Mutating a nanobody against a BrnT family toxin

The target was a bacterial BrnT family toxin with this sequence: MEFRWIEWNVQHIAQHGVEPEEAEEVVLTGVTMKGREDTLIATGPTSEGRFLFVVYKKDGNQVFVITARNMTEKEKRSWRKRYGKKKRRP

The starting nanobody, numbered sequentially along its chain, was: QVQLQESGGGLVQPGGSLRLSCAASGDISRYFGRGWYRQSPGKQRELVATIDSDGETNHVYSVKGRFTISRENAKNAWYLQMNSLKPEDTGVYYCHAADYSLKESWGQGTQVTVSS

Here is the predicted structure of the unmutated complex.
């Protein structure tokens, strides 16, 4: 995957305090679902434990992040219930 | 691929208002990144405001509360309402569109001059 960052989308997600690297991590590791108008949505935590909701578009190998925000507390609870797994490890 | 044309610039006194319009010709449907940039005399071109396909906006700090970006999907147009203008806002304003294939489109620019 090749992420495309321009001033537009960097600043657009910065309004929610999201750095490009955080959005990339969630796109690569999160749960993917379809969004509106051929967009994709990735949800899940970063390695630092921050839960993001990332809307992006994919064209072949290229990914354009349109927006990214923190998940709400309700969204995080639902996400953990559906996809979270308790594991005995470090 | 798309062509962008700004309008609405001009000369205005400090504290005045202008409304910039960007009209797109061609297929704008693949362009999710829409915005306004400006270039002040002796400075680099800088982002002013962004709007996405869901209507979510962002404005840089120096214009927040004074400028408002908006769009009109049915007309393939977006706008910058500029209120409480200051001399520091003087510059050439460019509309901008970007898509996920790395193509960016720029208008030719419209001059905004804020002067006593």
């Amino acid at each position: 995957m090749e992420f495309r960052w321009i001033e537009w989308n960097v600043q657009h997600i910065a309004q929610h305090g999201v750095e490009p690297e955080e959005a990339e991590e969630v796109v690569l590791t999160g749960v993917t679902m379809k969004g509106r108008e051929d967009t994709l949505i990735a949800t899940g935590p970063t390695s630092e434990g921050r839960f993001l909701f990332v809307v992006y578009k994919k064209d072949g190998n290229q990914v354009f992040v349109i927006t990214a925000r923190n998940m709400t507390e309700k969204e995080k609870r639902s996400w953990r219930k559906r996809y979270g797994k308790k594991k005995r490890r470090p | 691929q798309v062509q962008l044309q700004e309008s609405g610039g001009g000369l205005v006194q400090p504290g005045g208002s202008l409304r910039l319009s960007c009209a797109a010709s061609g297929d704008i449907s693949r362009y999710f990144g829409r915005g306004w940039y400006r270039q002040s005399p002796g400075k680099q071109r800088e982002l002013v405001a962004t709007i996405d396909s869901d209507g979510e906006t962002n404005h840089v700090y120096s214009v927040k509360g004074r400028f408002t970006i908006s769009r009109e999907n049915a007309k393939n147009a977006w706008y910058l309402q500029m209120n409480s203008l200051k001399p520091e806002d003087t510059g050439v304003y460019y509309c901008h569109a970007a898509d996920y294939s790395l193509k960016e489109s720029w208008g030719q620019g419209t001059q905004v001059t804020v002067s006593s």

All structures and changes in binding described here came from computation, not from measurement.

Round 1 made G33V in CDR1 of the starting nanobody, which served as the parent sequence until a variant outranked it. It had no reliable pose on the toxin, so none of its contacts could be assigned. The variant ranked lower. Its pose was also uncertain, leaving the loss unexplained.

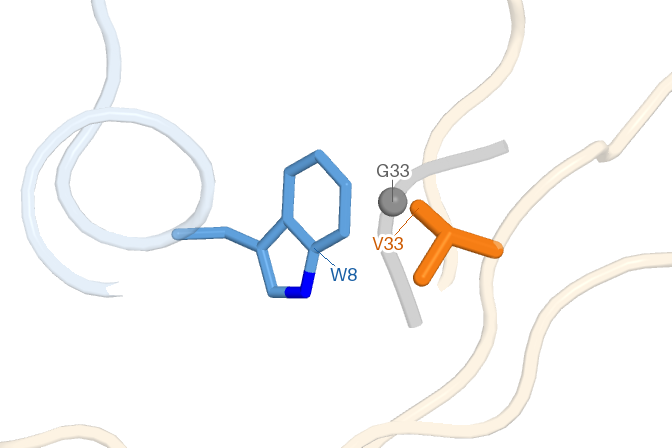
G33V is shown near toxin W8, with the old residue in gray, the new side chain in orange and the target in blue. Here and below, any dashes link polar atoms that lie close in one sampled model; the description keeps to bonds found in a majority of the models.

Round 2 paired G33I with E56H in CDR2, neither position having a known partner. Predicted affinity fell, and no clear pose emerged. Both branched replacements for G33 had now accompanied losses, perhaps because space there was limited, although E56H could also have been responsible here.

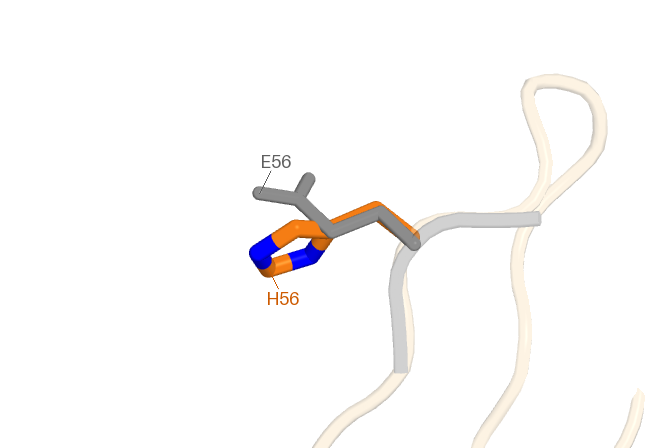
E56H is shown with the old binder laid onto the new pose and no toxin residue close enough to draw.

Round 3 placed aromatic side chains at two sites with undefined contacts, through N58F/Y100W in CDR2 and CDR3. The ranking was essentially unchanged, and the parent sequence was kept. The added bulk did not settle the nanobody into a dependable pose.

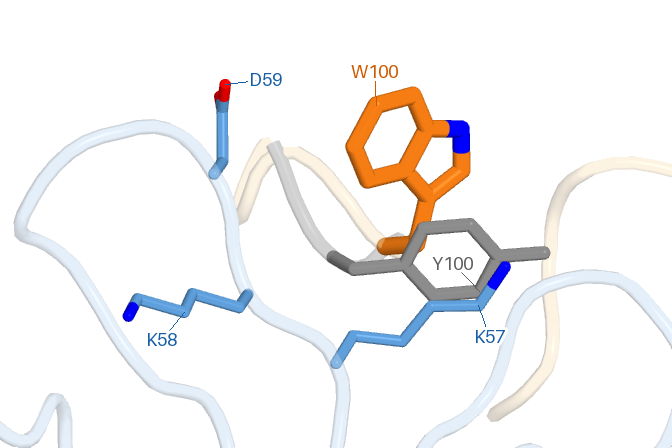
Y100W appears near toxin K57, K58 and D59, with the old binder overlaid on the new pose.

In round 4, G35L/N58H altered CDR1 and CDR2, again with no established contacts to compare. The result was a predicted loss. The complex remained too uncertain to show which mutation mattered.

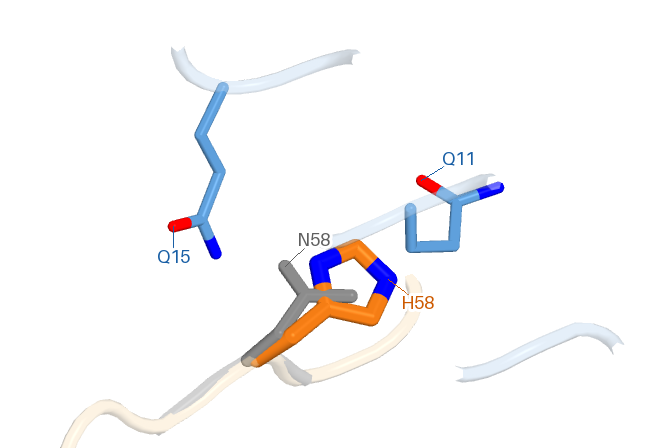
N58H appears beside toxin Q11 and Q15, with the old binder superimposed on the new pose.

Round 5 introduced Y100R/S101R, putting two positive charges at CDR3 positions whose partners were unknown. This variant ranked lower and was set aside. Its placement was unreliable and offered no structural explanation.

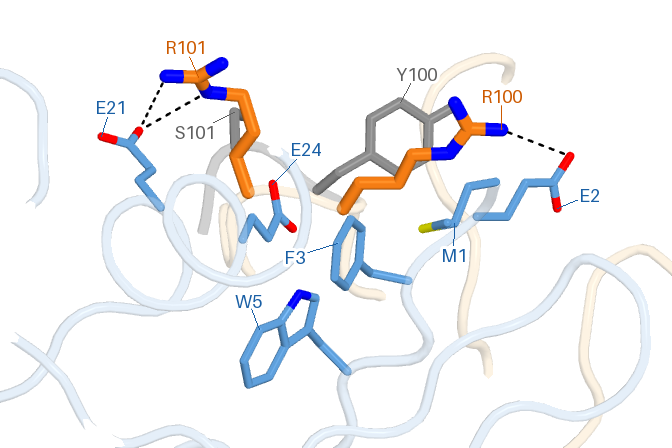
Y100R/S101R is shown with toxin M1, E2, F3, W5, E21 and E24, the old binder laid onto the new pose.

Round 6 combined R34W in CDR1 with L102I in CDR3, where the old residues likewise had no assignable contacts. Predicted affinity rose sharply, and the variant became the parent sequence. A defined pose now appeared, in which nanobody W34 made a backbone hydrogen bond to toxin W8. Nanobody I102 made another to toxin R4 and lay against toxin R4 and Q62. Exchanging a flexible, charged arginine for an aromatic ring may have helped the surfaces meet, but backbone bonds say little about side chain preference, and neither mutation was tested alone.

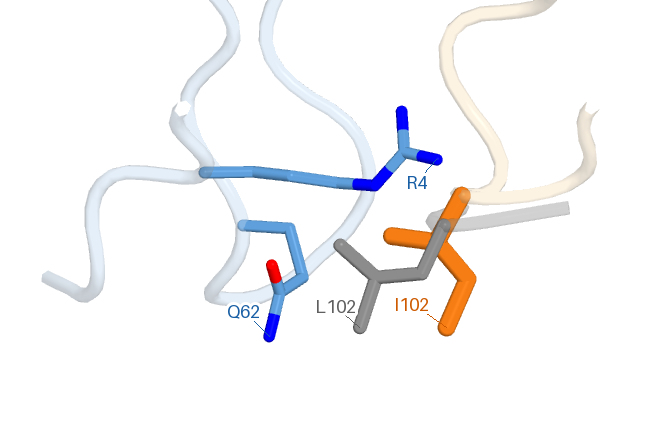
L102I is shown with toxin R4 and Q62.

Round 7 tested R30F/N58H. In the parent sequence, R30 of CDR1 formed a salt bridge with toxin D59, while N58 hydrogen-bonded to the backbone of toxin Q11 and rested against toxin Q15. The pair brought a predicted loss. The pose became uncertain, possibly because two polar contacts were disturbed together.

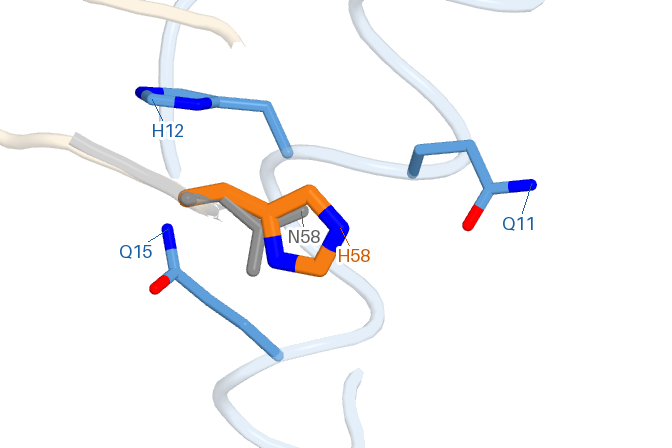
N58H is shown among toxin Q11, H12 and Q15.

Round 8 made R30K, retaining the positive charge that had paired with toxin D59. Predicted affinity held about level, and the parent sequence stayed. Lysine made no consistent contact with the target, which suggested that the salt bridge contributed little and that its loss alone did not explain round 7.

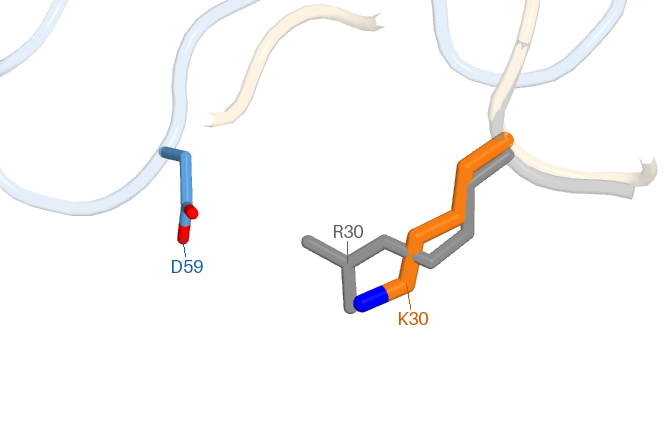
R30K is shown with toxin D59.

In round 9, I51R replaced a CDR2 residue that only grazed toxin W8. The variant ranked far lower and could no longer be placed reliably. So marginal a contact could hardly account for this. The isoleucine more likely supported the nanobody's own fold, a role poorly suited to a charged side chain.

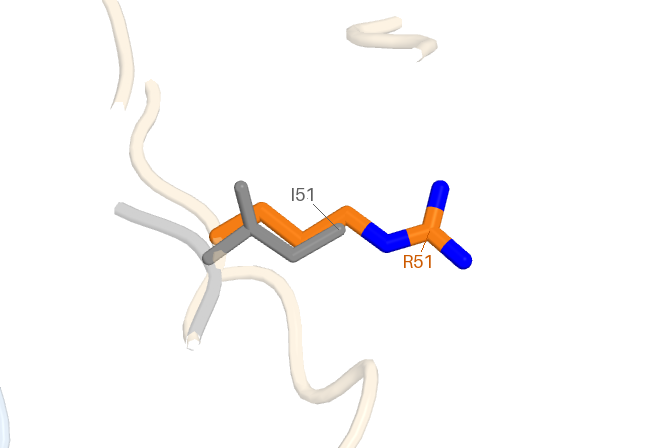
I51R is shown with no toxin residue near enough to draw.

Round 10 used W34F to shrink the aromatic residue that made a backbone hydrogen bond to toxin W8. Predicted affinity dropped, and the pose lost its definition. Phenylalanine has the same backbone, so the larger tryptophan ring probably helped hold this part of the nanobody in position.

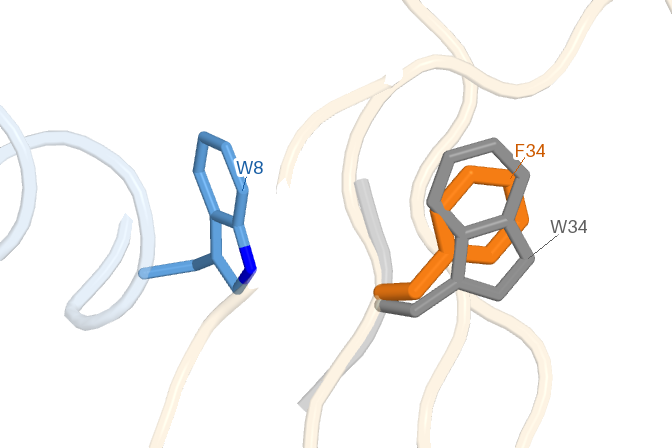
W34F is shown beside toxin W8.

Round 11 removed two CDR2 carboxylates through D52Q/E56F. D52 had lain against toxin W8 and H12 and hydrogen-bonded to the latter. E56 had hydrogen-bonded to toxin H12, H16 and T67, also leaning on H16. A large predicted loss followed, with no dependable pose. The acidic groups probably suited the toxin's histidines and threonine, whereas glutamine is neutral and longer than aspartate, and a phenyl ring cannot replace those hydrogen bonds. The two effects could not be separated.

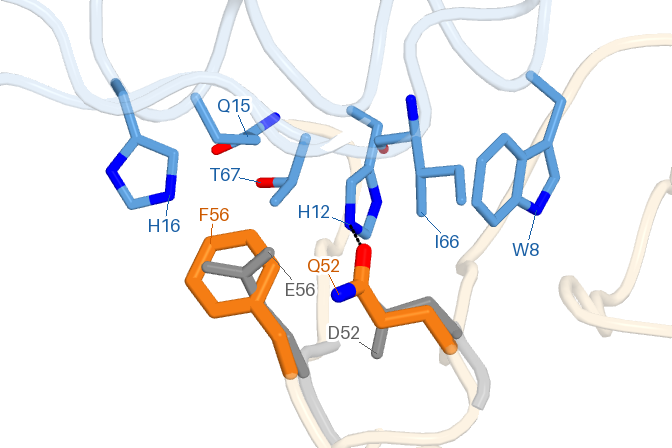
D52Q/E56F is shown with toxin W8, H12, Q15, H16, I66 and T67.

Round 12 made N58F alone, replacing the asparagine that bonded to the backbone of toxin Q11 and touched Q15. The variant ranked higher and became the parent sequence. The new ring lay against both glutamines on the toxin helix, and this broader packing apparently outweighed the lost hydrogen bond. The same mutation had brought no gain in round 3, perhaps because no stable pose yet existed or because Y100W offset it.

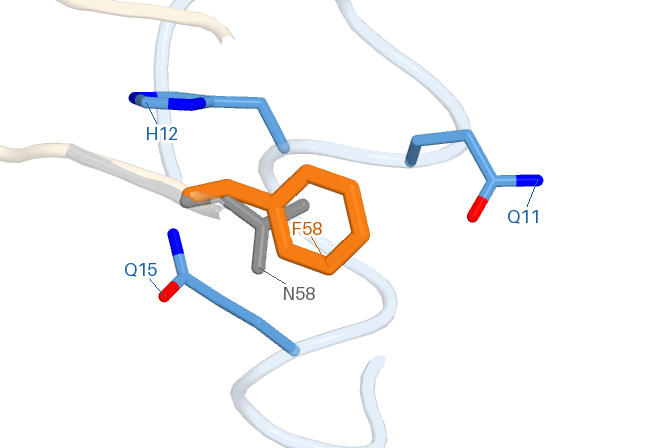
N58F is shown with toxin Q11, H12 and Q15.

Round 13 introduced F32N/D99I. F32 in CDR1 had nestled against toxin K57, F64 and I66, while D99 in CDR3 had no regular partner. Predicted affinity fell steeply, and the pose became unclear. A small polar asparagine probably could not cover the hydrophobic patch on the toxin's strands, although D99I might also have disturbed CDR3.

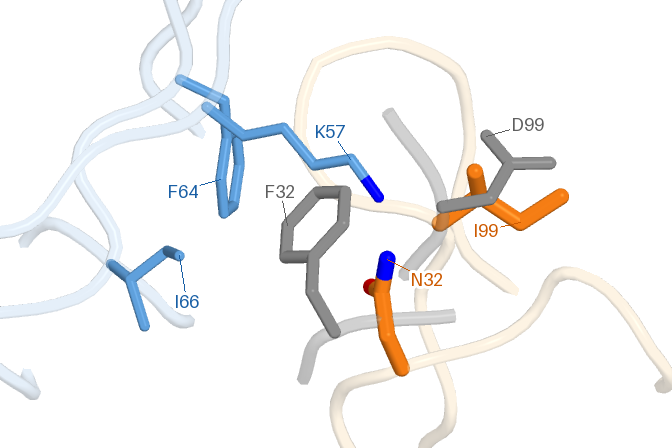
F32N/D99I is shown with toxin K57, F64 and I66.

In round 14, W34R/D52M restored the original arginine at the site of the backbone bond to toxin W8. It also replaced the aspartate that contacted toxin W8, H12 and I66 and hydrogen-bonded to H12. The variant ranked far below the parent sequence and had no trustworthy pose. Either mutation could have contributed, since round 10 had favored tryptophan and methionine is a poor hydrogen bond acceptor.

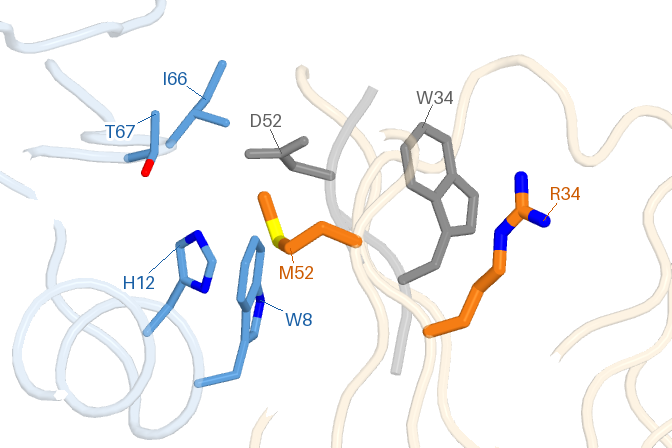
W34R/D52M is shown with toxin W8, H12, I66 and T67.

Round 15 tested I51Y/F58H. I51 had only brushed toxin W8 and H12, while F58 had covered toxin Q11 and Q15. The outcome was a predicted loss. The tyrosine still grazed W8 and the histidine still met both glutamines, so the contacts did not explain it. The more polar ring at position 58 may have packed less favorably, or tyrosine may have strained CDR2.

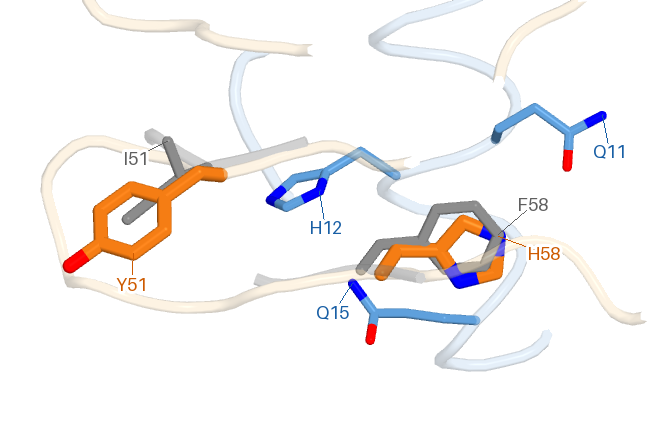
I51Y/F58H is shown with toxin Q11, H12 and Q15.

Round 16 made T50R in CDR2, where threonine sat against toxin W8 and H12 and hydrogen-bonded to H12. Predicted affinity fell greatly, and no reliable pose remained. A long, charged arginine probably could not fit where the short threonine met the helix.

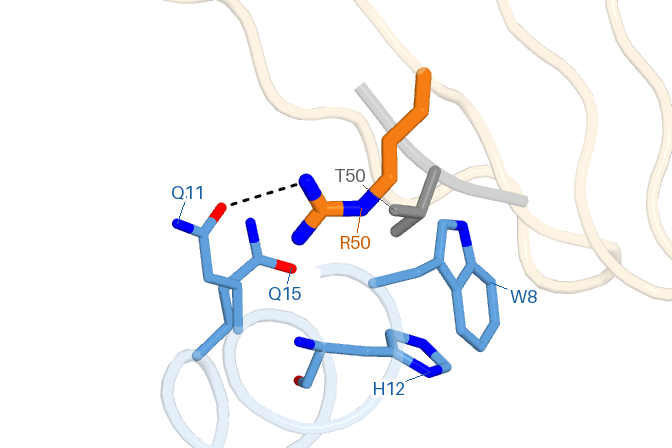
T50R is shown with toxin W8, Q11, H12 and Q15.

Round 17 changed the same threonine through T50Y/K103T, also replacing a CDR3 lysine that had no lasting target contact. The predicted loss was large, and the placement was again uncertain. Together with round 16, this suggested that position 50 had little room for bulk, though K103T could have contributed.

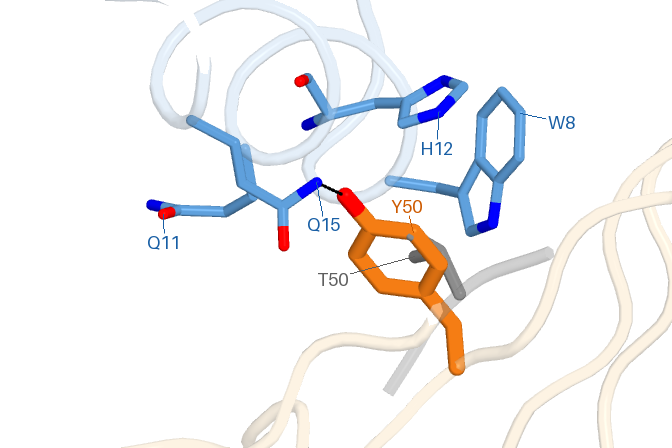
T50Y is shown beside toxin W8, Q11, H12 and Q15.

Round 18 introduced D54L/A98I. D54 in CDR2 had formed a salt bridge with toxin R36, and A98 in CDR3 had scarcely reached toxin I6 and F64. The variant ranked far higher and was kept. L54 now met toxin V55, and I98 pressed against toxin W8 and F64. Elsewhere, nanobody Y100 gained a hydrogen bond to the backbone of toxin E37, I102 added contacts with toxin D59 and F64, and E56 lost its bond to toxin H12. Fuller hydrophobic packing probably outweighed the lost polar contacts, but neither mutation could be credited alone.

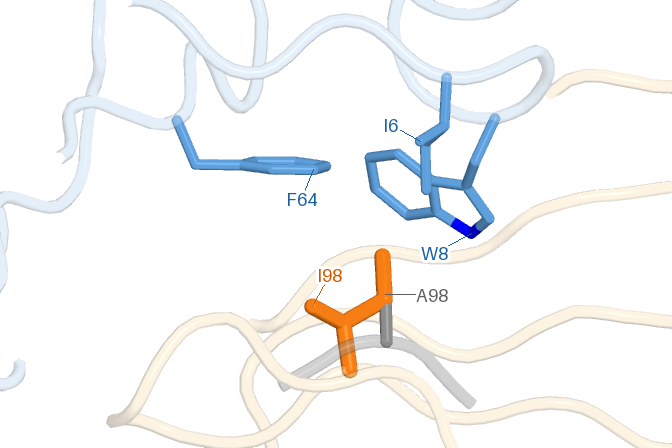
A98I is shown with toxin I6, W8 and F64.

The best design overall carried R34W/D54L/N58F/A98I/L102I, ranked far above the start and had a confidently modelled interface. Its sequence was: QVQLQESGGGLVQPGGSLRLSCAASGDISRYFGWGWYRQSPGKQRELVATIDSLGETFHVYSVKGRFTISRENAKNAWYLQMNSLKPEDTGVYYCHAIDYSIKESWGQGTQVTVSS

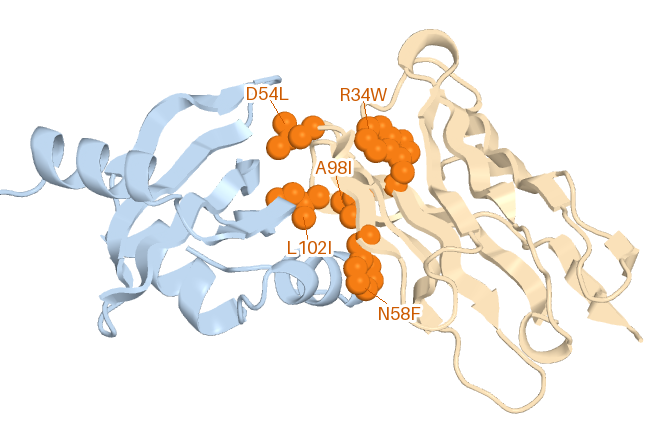
The final complex is shown with the toxin in pale blue, the nanobody in pale orange and the side chains that differ from the start as orange spheres.

The predictions favored a binder that covered toxin W8 and the strand residues V55, F64 and I66 with hydrophobic side chains. Nanobody F32, L54, I98 and I102 supplied this cover, joined by H96 against W8. Tryptophan was preferred at nanobody position 34, and phenylalanine at 58, facing toxin Q11, H12 and Q15. The toxin's histidines appeared to suit polar partners, with the short T50 and D52 of the nanobody bonding to H12, and its E56 to H16 and T67. Nanobody E104 added a salt bridge to toxin R4, and L47 and T57 made backbone hydrogen bonds to toxin E7 and Q15, though these positions were never varied.

The predictions disfavored bulky residues at nanobody position 50, arginine at 51 and a smaller ring at 34. On the weaker evidence of paired mutations, they also argued against a small polar residue at 32, histidine at 58 and removal of the carboxylates at 52 and 56.